Antibody Fv against ribosomal protein bS20: what mutations at the interface did

The target was small ribosomal subunit protein bS20 from Chloroflexota, a protein that binds 16S ribosomal RNA and is rich in arginine and lysine. The binder was an antibody Fv, a heavy and a light variable domain. All structures here are computed models, and every effect on binding is a computed prediction, not a measurement.

Target sequence: MPNTKKNPSALKVERRDARKAIYRGIVRSSTRTEIKKVRSLIAAGKLTEAEEALRPALSALDKAAEKGVIHKNNAARRKSRLVAALSKAKELS
Starting design: VH: EVKLVESGGGLVQPGGSRKLSCAASGFTISYGEIAWVRQAPGKGPEWVAFILGVGDSKYYADTVTGRFTISRENAKNTLYLEMSSLRSEDTAMYYCAREVDYDINDEYEIYWGQGTSVTVSS VL: DVVMTQTPLSLPVSLGDQASISCRSSQSLLDFDDDNSLHWYLQKPGQSPKLLIYKASNRESGVPDRFSGSGSGTDFTLKISRVEAEDLGVYFCSQDYNVPYTFGGGTKLEIK

Predicted complex (target, then binder):
């Protein structure tokens, strides 16, 4: 019969890992929400509102990278592309 | 329309220096992603250096780190590649490239210039 | 760096054959927003690379529907259902998931 009872150290590590996974999921989901907010405002032609939403989205990407949820180079790329999308929309308006 | 026109190529001696230019039109170079891609004869393309728009972050391939410098001049809407300590393996066609990924309409675009040739030979 | 491995390096075909090209990445290219940051190019002699498929499976405007891309994560495939003479050249996969961006080594599609 395999041992089904975990020692106290293994249980502590397991609980910590579960909390980290939940936290990472929250950071990814909230960051994605901020980005989608900017993108939907651009698509709707609401460029003043998109500009106001941009700063929180850029901050969310920076914080996600700082926390190791996404790679800093992926965050840098996403920030660049989000700003470019708004810049293009302004040129066309 | 987006246009990219490279210049400044030519023949250069090993150990020499060369500065490439990419004149951009149809977009503002101070924002967005722009890069240099090279392709040696008979080889695949290689991303050499690029600038991401926000924060003006610069990235280099290991093959050129410490020898090449990417920069942009916003007033002229122009990208540059300063190359020093040139080697025979730097012989290639050098392209300016702009990736556009807005992810709003499930679109992706990439624009390439015509390229400028750099030959490192004595 | 993300290493992109293409197979085969050379793919001899007869016109009208089906062709299949594989691209494998050293890490997942499934991006933050559930897109695969993997693109396919065709390069003909004397030309810059031309985009065929973006984000693994989306055909660029003007690309015939005989081209299809599939795969996710680390394993990707480009298929040509009936090869035509204009399809000959060198095919590259490329990733823009993480800097530095990288290309596969290429697959030369050529007549037997």

Residues of the binder carry the prefix H: or L: for the heavy or light chain; residues without a prefix belong to the target. Numbering is sequential along each chain, not an antibody scheme.

The starting design sat mostly on helical parts of bS20, across a surface crowded with arginines. Acidic side chains did much of the work. In the heavy chain, H:Glu33, H:Glu99 and H:Asp101 formed salt bridges with Arg81, and H:Asp103 formed one with Arg39. In the light chain, L:Asp31 paired with Arg77 and Arg78, L:Asp33 with Arg39 and Arg78, L:Asp34 with Arg32, and L:Asp96 with Arg81. Between these charges lay less polar contacts: H:Leu52 against Ala76, H:Val54 against Lys79 and Val83, H:Ile104 against Arg39 and Ile42, and L:Phe32 in a patch formed by Arg28, Thr31, Arg32, Ile35 and Ile70. H:Tyr31 touched Val83, and H:Thr28 hydrogen-bonded to Glu91, a rare acidic residue in this region.

Trial 1 combined H:E33T, H:L52Q and H:Y59S. Together they rendered the binder less potent at binding the target, by prediction, and the starting design stayed the running best. H:Glu33 had paired with Arg81, H:Leu52 had rested on Ala76, and H:Tyr59 had both touched and hydrogen-bonded to Asn73. The model could not place the mutated binder with confidence, so its new contacts are unknown. The likely reason is that threonine has no charge to offer Arg81, though the other two mutations may have contributed.

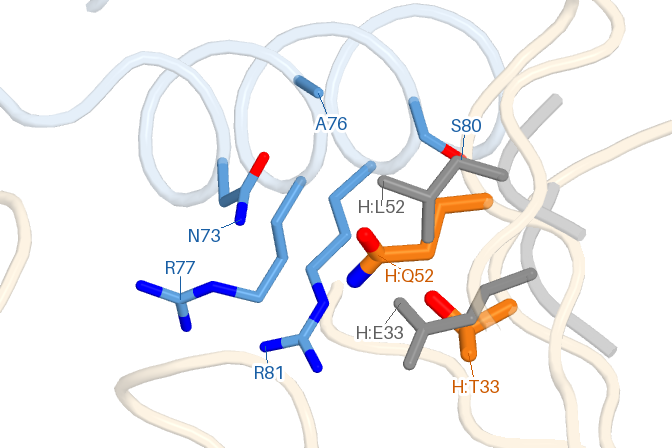
H:L52Q and H:E33T laid onto the earlier design's pose, near Asn73, Ala76, Arg77, Ser80 and Arg81; the old side chains are gray, the new ones orange and the target's residues blue. Only one of the repeated predictions is pictured each time, with dashes for its possible hydrogen bonds; the text goes by what most predictions agree on, which may be fewer bonds.

Trial 2 combined H:R98K, L:D34L and L:N98R. Predicted consequence of the three: weakened binding, so the running best was unchanged. H:Arg98 had made no lasting contact with the target, whereas L:Asp34 had formed a salt bridge with Arg32 and L:Asn98 had lain against His71. Again no reliable placement emerged for the mutant. L:D34L removed a negative charge facing an arginine and L:N98R added a positive one to a binder meeting a basic surface; both changes probably ran against the electrostatics, but the trial does not separate them.

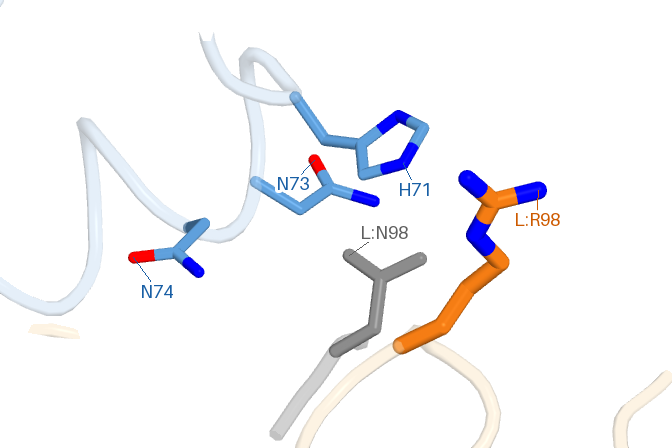
L:N98R near His71, Asn73 and Asn74.

Trial 3 combined H:D103E, L:D33M and L:Y97L. Bearing these substitutions, the binder was predicted to bind the target much more strongly, and it became the running best. H:Asp103 had paired with Arg39 alone; H:Glu103 formed salt bridges with Arg39, Arg78 and Arg81, and its backbone hydrogen-bonded to Arg39. L:Met33 gave up the salt bridges of L:Asp33 but lay against Arg32, Ile35, Lys36, Arg39 and Arg78. L:Leu97 lost the backbone hydrogen bonds that L:Tyr97 had made to Asn74 and Arg77, keeping only a faint contact with Asn74. The longer acid at H:103 and the greasy, flexible methionine plausibly outweighed that loss, though the share of each is unknown.

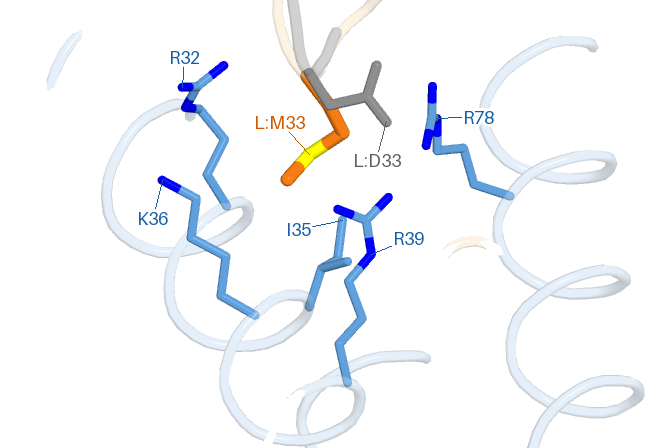
L:D33M near Arg32, Ile35, Lys36, Arg39 and Arg78.

Trial 4 combined H:Y31D, H:I104V and L:L97F. Now, when it came to this set, binding to the target was predicted to get worse, and the running best from trial 3 stayed. There, H:Tyr31 touched and hydrogen-bonded to Glu91; H:Asp31 made no steady contact. H:Val104 still reached Ile42 and Ala43 and added Arg39, while L:Phe97 gained a backbone hydrogen bond to Arg77. The clearest liability was probably H:Asp31, a negative charge placed near the negative Glu91.

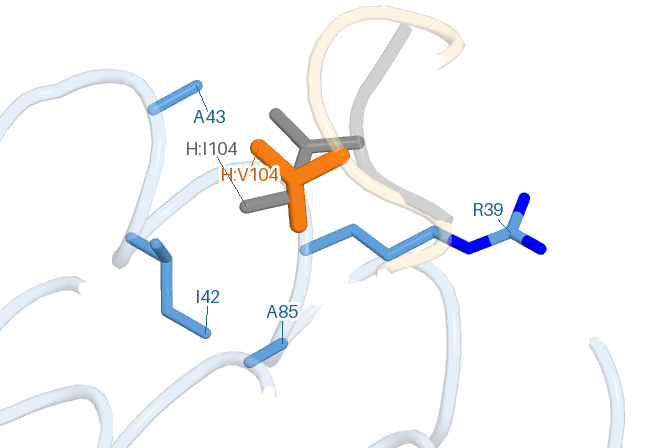
H:I104V near Arg39, Ile42, Ala43 and Ala85.

Trial 5 combined H:Y31S, H:E99I and L:F32I. The three rendered the binder neither more nor less potent at binding the target, as far as the prediction could tell, and none was carried forward. H:Ser31 lost the contacts with Glu91, and H:Ile99 lost salt bridges with Arg77 and Arg81. L:Ile32 kept Arg28, Thr31 and Ile70, let go of Arg32 and Ile35 as packing partners, and picked up Arg78. Elsewhere, L:Asp31 gained a salt bridge with Arg77 and L:Tyr101 a hydrogen bond to Arg81. These gains may have offset the lost charge pairs, but the level result could equally hide opposing effects.

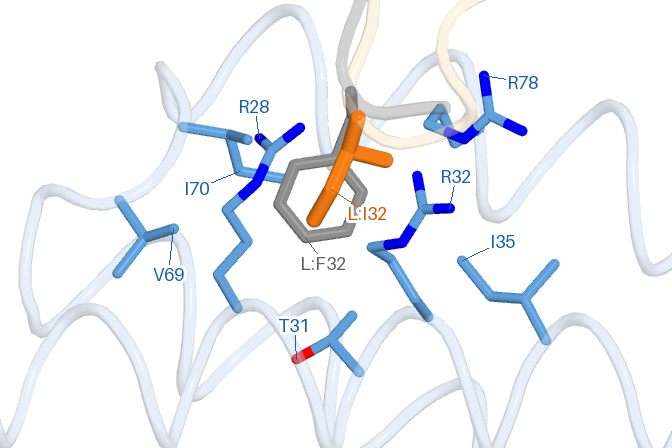
L:F32I near Arg28, Thr31, Arg32, Ile35, Val69, Ile70 and Arg78.

Trial 6 combined H:E33Y, H:E99Q and H:Y102G. Predicted consequence: severely weakened binding, with the running best retained. H:Glu33 and H:Glu99 had each formed salt bridges with both Arg77 and Arg81, and H:Tyr102 had touched and hydrogen-bonded to Lys88. The mutant had no trustworthy modelled placement. Two acids facing the same pair of arginines were lost at once, along with an aromatic side chain, which would be expected to hurt, although the damage cannot be divided among them.

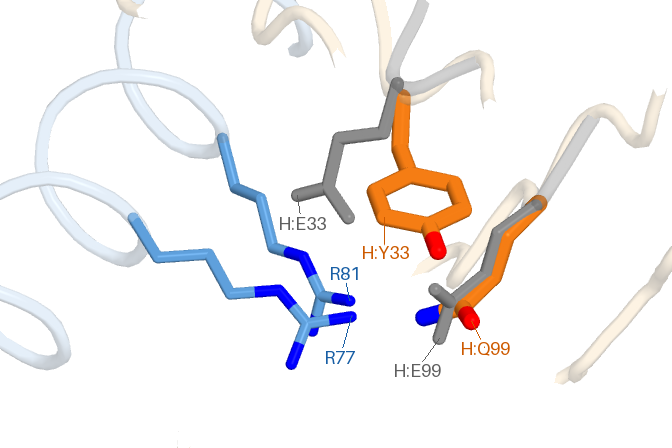
H:E33Y and H:E99Q laid onto the earlier design's pose, near Arg77 and Arg81.

Trial 7 combined H:Y102W, H:E103D and L:F32I. Bearing these substitutions, the binder was predicted to bind the target less strongly, and the running best held. H:Trp102 still lay against Lys88 and reached Ala85, but lost the hydrogen bond to Lys88. H:Asp103 kept the backbone hydrogen bond to Arg39 and a salt bridge with Arg78, losing those with Arg39 and Arg81. L:Ile32 touched Arg28, Thr31 and Arg78 but lost its other contacts. The shorter acid at H:103 was a likely contributor, in keeping with its narrower reach.

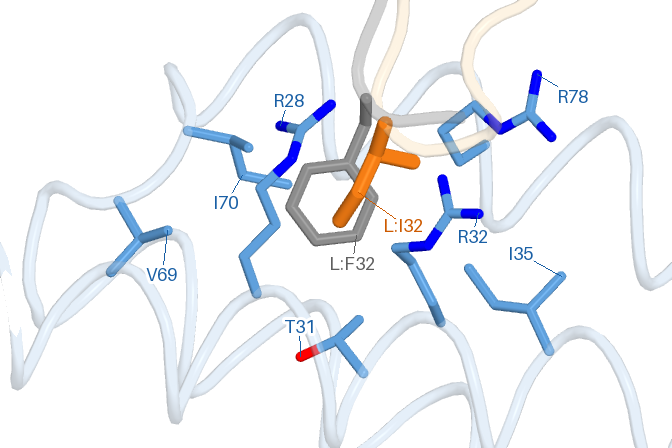
L:F32I near Arg28, Thr31, Arg32, Ile35, Val69, Ile70 and Arg78.

Trial 8 tested H:Y31S alone. Now, when it came to H:Y31S, binding to the target was predicted to stay about where it was, and the mutation was not adopted. H:Tyr31 had touched and hydrogen-bonded to Glu91; the small H:Ser31 only grazed Ala84. At this stage, then, the tyrosine's visible contacts seemed to add little to predicted affinity.

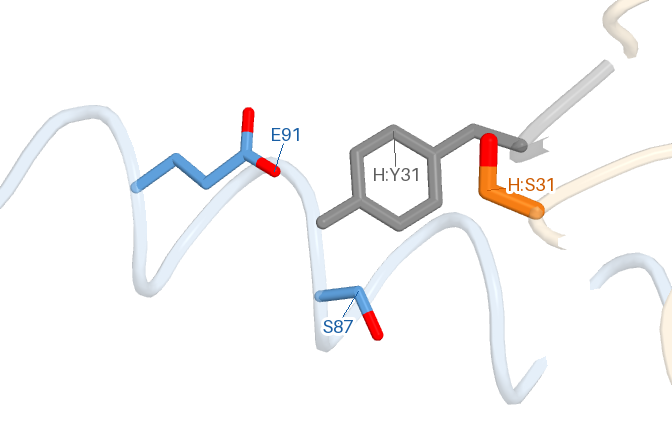
H:Y31S near Ser87 and Glu91.

Trial 9 combined H:L52P, H:V54T and H:E99Y. The set rendered the binder far less potent at binding the target, by prediction, and the running best remained. H:Leu52 had lain against Ala76, Arg77 and Ser80, H:Val54 against Val83, and H:Glu99 had paired with Arg77 and Arg81. No dependable pose was found for the mutant. Losing the charge of H:Glu99 was one plausible cause; the rigid proline and the more polar threonine are others that the trial leaves open.

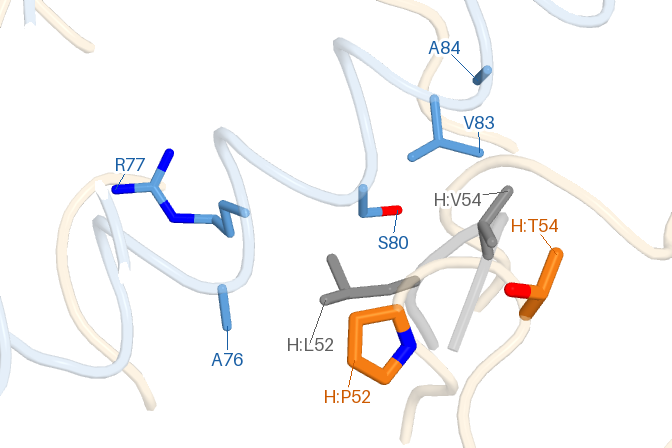
H:L52P and H:V54T near Ala76, Arg77, Ser80, Val83 and Ala84.

Trial 10 combined L:S37Y, L:D96E and L:Y101D. Predicted consequence: strengthened binding, and the three were carried forward as the new running best. L:Glu96 kept the backbone hydrogen bond to Arg77 and moved its salt bridge from Arg77 to Arg81. L:Asp101 exchanged the hydrogen bond and packing of L:Tyr101 on Arg77 for a salt bridge with that same arginine. L:Tyr37 made only slight contact with Arg78 and Arg81. H:Glu99 lost its salt bridges here, yet an added negative charge at L:101 suits this basic surface and probably helped.

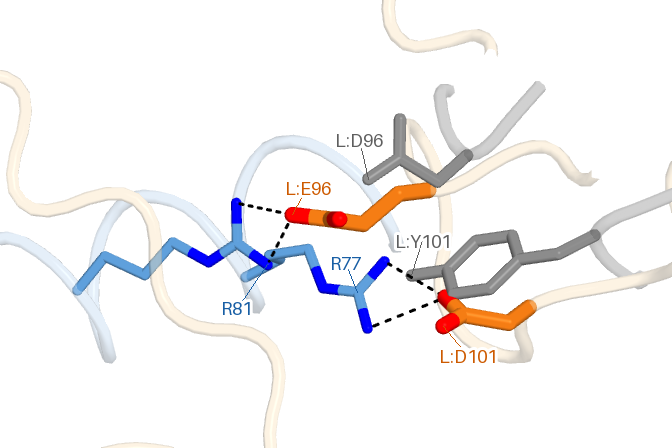
L:D96E and L:Y101D near Arg77 and Arg81.

Trial 11 combined H:E109Q, L:M33W and L:E96Q. Bearing these substitutions, the binder was predicted to bind the target much less strongly, and the running best from trial 10 stayed. H:Gln109 lost the salt bridge with Lys88. L:Gln96 kept its backbone hydrogen bond to Arg77 but lost the salt bridge and packing on Arg81. L:Trp33 touched Ile35 and Arg39 in place of Arg32, Lys36 and Arg78. Neutralizing two acids on a basic surface is the simplest explanation, with the effect of the tryptophan unresolved.

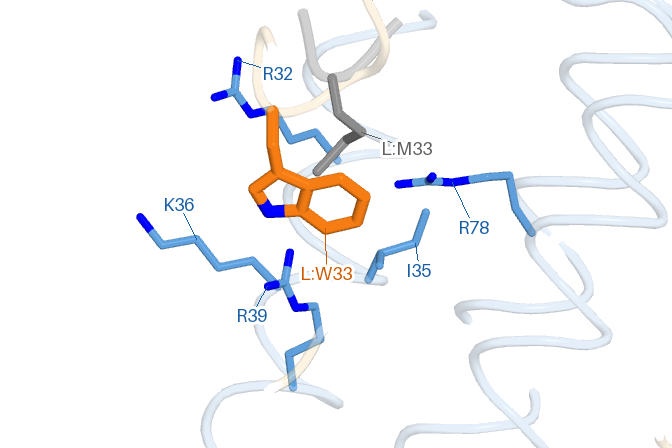
L:M33W near Arg32, Ile35, Lys36, Arg39 and Arg78.

Trial 12 tested L:F32I alone. Now, when it came to L:F32I, binding to the target was predicted to get better, and the mutation entered the running best. L:Ile32 kept contact with Arg28, Thr31, Arg32, Ile70 and Arg78, as well as the backbone hydrogen bond to Arg32. It lost Ile35 and the backbone hydrogen bond to Arg28. Elsewhere, a backbone hydrogen bond from H:Glu103 to Arg39 and packing of L:Val99 on Asn73 appeared. These modest shifts do not clearly explain the gain. The same mutation had been present in trials 5 and 7, where its effect was masked by its companions or depended on the earlier background.

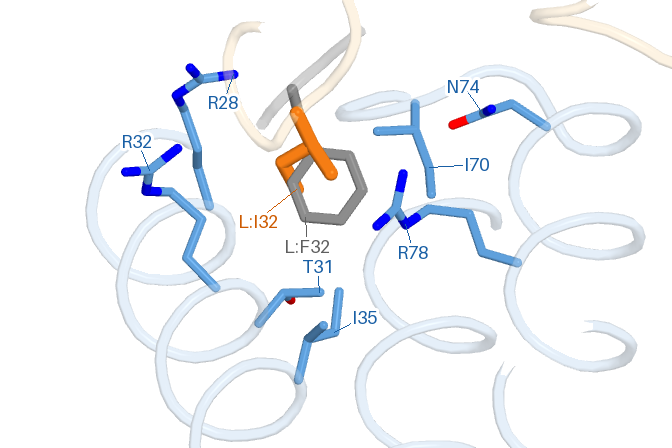
L:F32I near Arg28, Thr31, Arg32, Ile35, Ile70, Asn74 and Arg78.

Trial 13 combined H:Y31N, H:L52F and H:D101V. The trio rendered the binder less potent at binding the target, by prediction, so the running best was kept. In it, H:Tyr31 touched Ala84, Ser87, Lys88 and Glu91 and hydrogen-bonded to Glu91; H:Asn31 merely brushed Glu91. H:Phe52 held Ala76 but exchanged Ser80 for Arg77, and H:Val101 packed against Arg81, which H:Asp101 had hardly touched. The hydrogen bond from H:Thr28 to Glu91 also vanished. The smaller side chain at H:31 probably cost contact area, but its share of the loss is uncertain.

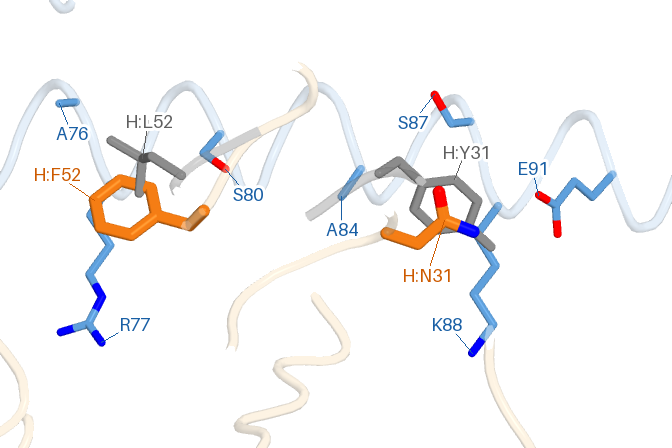
H:L52F and H:Y31N near Ala76, Arg77, Ser80, Ala84, Ser87, Lys88 and Glu91.

Trial 14 combined H:V54Q, H:D101K and L:I32Y. Predicted consequence: severely weakened binding, and no change to the running best. H:Gln54 replaced firm contact with Ser80 and Val83 by slight touches. L:Tyr32 stayed in its patch, adding Ile35 and Leu61 while losing Arg28 and Arg32 as packing partners. H:Lys101 made only a faint contact with Arg81, as the aspartate had. Placing a positive charge beside an arginine was probably unfavorable, though all three mutations remain suspects.

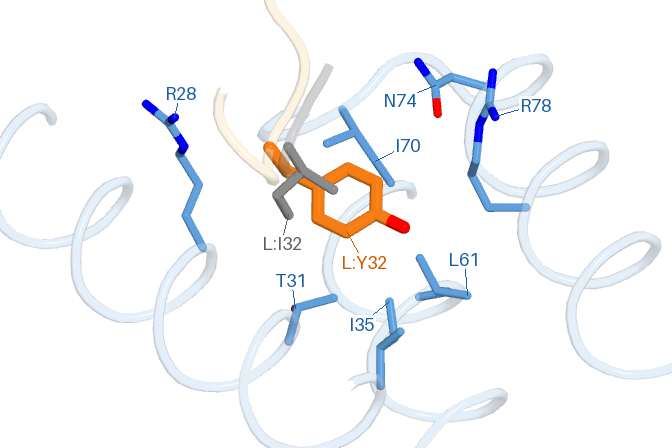
L:I32Y near Arg28, Thr31, Ile35, Leu61, Ile70, Asn74 and Arg78.

Trial 15 combined H:Y31W, H:G32R and H:L52Y. Bearing these substitutions, the binder was predicted to bind the target less strongly, and the running best stood. H:Trp31 retained every listed contact of H:Tyr31, and H:Tyr52 kept those of H:Leu52 while adding Arg77. H:Arg32 came only lightly near Lys88. The hydrogen bond from H:Thr28 to Glu91 and the packing of L:Val99 on Asn73 were lost. The extra positive charge of H:Arg32 near a lysine is a reasonable suspect, but not an isolated one.

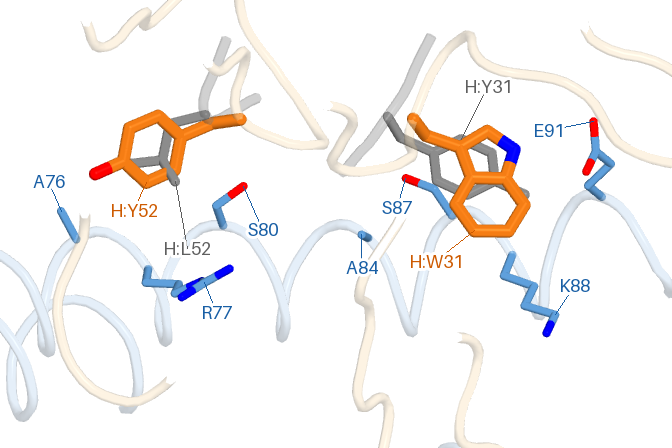
H:Y31W and H:L52Y near Ala76, Arg77, Ser80, Ala84, Ser87, Lys88 and Glu91.

The overall best was therefore the design from trial 12, predicted to bind far more strongly than the start. It carried H:D103E, L:F32I, L:D33M, L:S37Y, L:D96E, L:Y97L and L:Y101D.

Final design: VH: EVKLVESGGGLVQPGGSRKLSCAASGFTISYGEIAWVRQAPGKGPEWVAFILGVGDSKYYADTVTGRFTISRENAKNTLYLEMSSLRSEDTAMYYCAREVDYEINDEYEIYWGQGTSVTVSS VL: DVVMTQTPLSLPVSLGDQASISCRSSQSLLDIMDDNYLHWYLQKPGQSPKLLIYKASNRESGVPDRFSGSGSGTDFTLKISRVEAEDLGVYFCSQELNVPDTFGGGTKLEIK

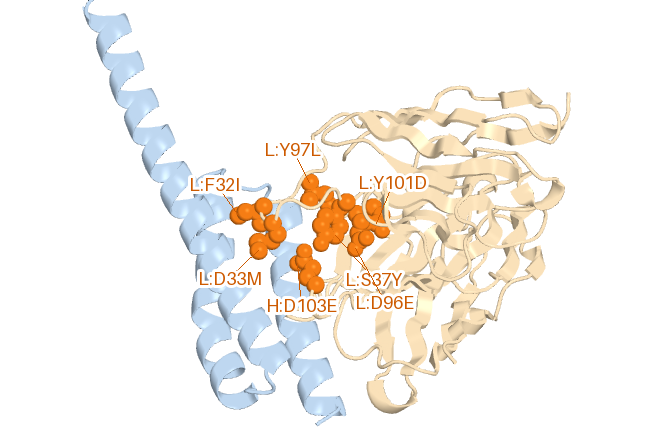
The whole final complex, with the target in pale blue, the binder in pale orange and the side chains that differ from the start as orange spheres.

What the predictions favor against this target is, first, a spread of acidic side chains facing its arginines and lysines. In the final model, H:Glu33, H:Glu99, L:Glu96 and L:Asp101 met Arg77, Arg81 or both; H:Glu103 met Arg78; L:Asp31 and L:Asp34 met Arg78, Arg28 and Arg32; and H:Glu107 and H:Glu109 met Lys88. Glutamate looked preferable to aspartate at H:103 and L:96, though always in combination with other mutations. Replacing H:Glu33, L:Asp34, H:Glu109 or L:Glu96 with a neutral residue occurred only in sets that lost. H:Glu99 is less certain, since its isoleucine version came out level in one set while glutamine and tyrosine fell in others.

Second, they favor nonpolar side chains between the charges. Isoleucine at L:32 has the firmest support, having improved the prediction on its own. Methionine at L:33 and leucine at L:97 came in with a large gain, while tryptophan and phenylalanine there appeared in losing sets. H:Leu52 and H:Val54 are best left alone, as every replacement tried belonged to a set that lost. H:Tyr31 can stay, but serine did about as well in an earlier background, so it is not clearly essential.

What to avoid follows from the same surface: added positive charge, as in the losing sets with L:N98R, H:D101K and H:G32R, and an acid at H:31, close to Glu91. Most of these lessons rest on mutations made together, so testing them singly would be the natural way to firm them up.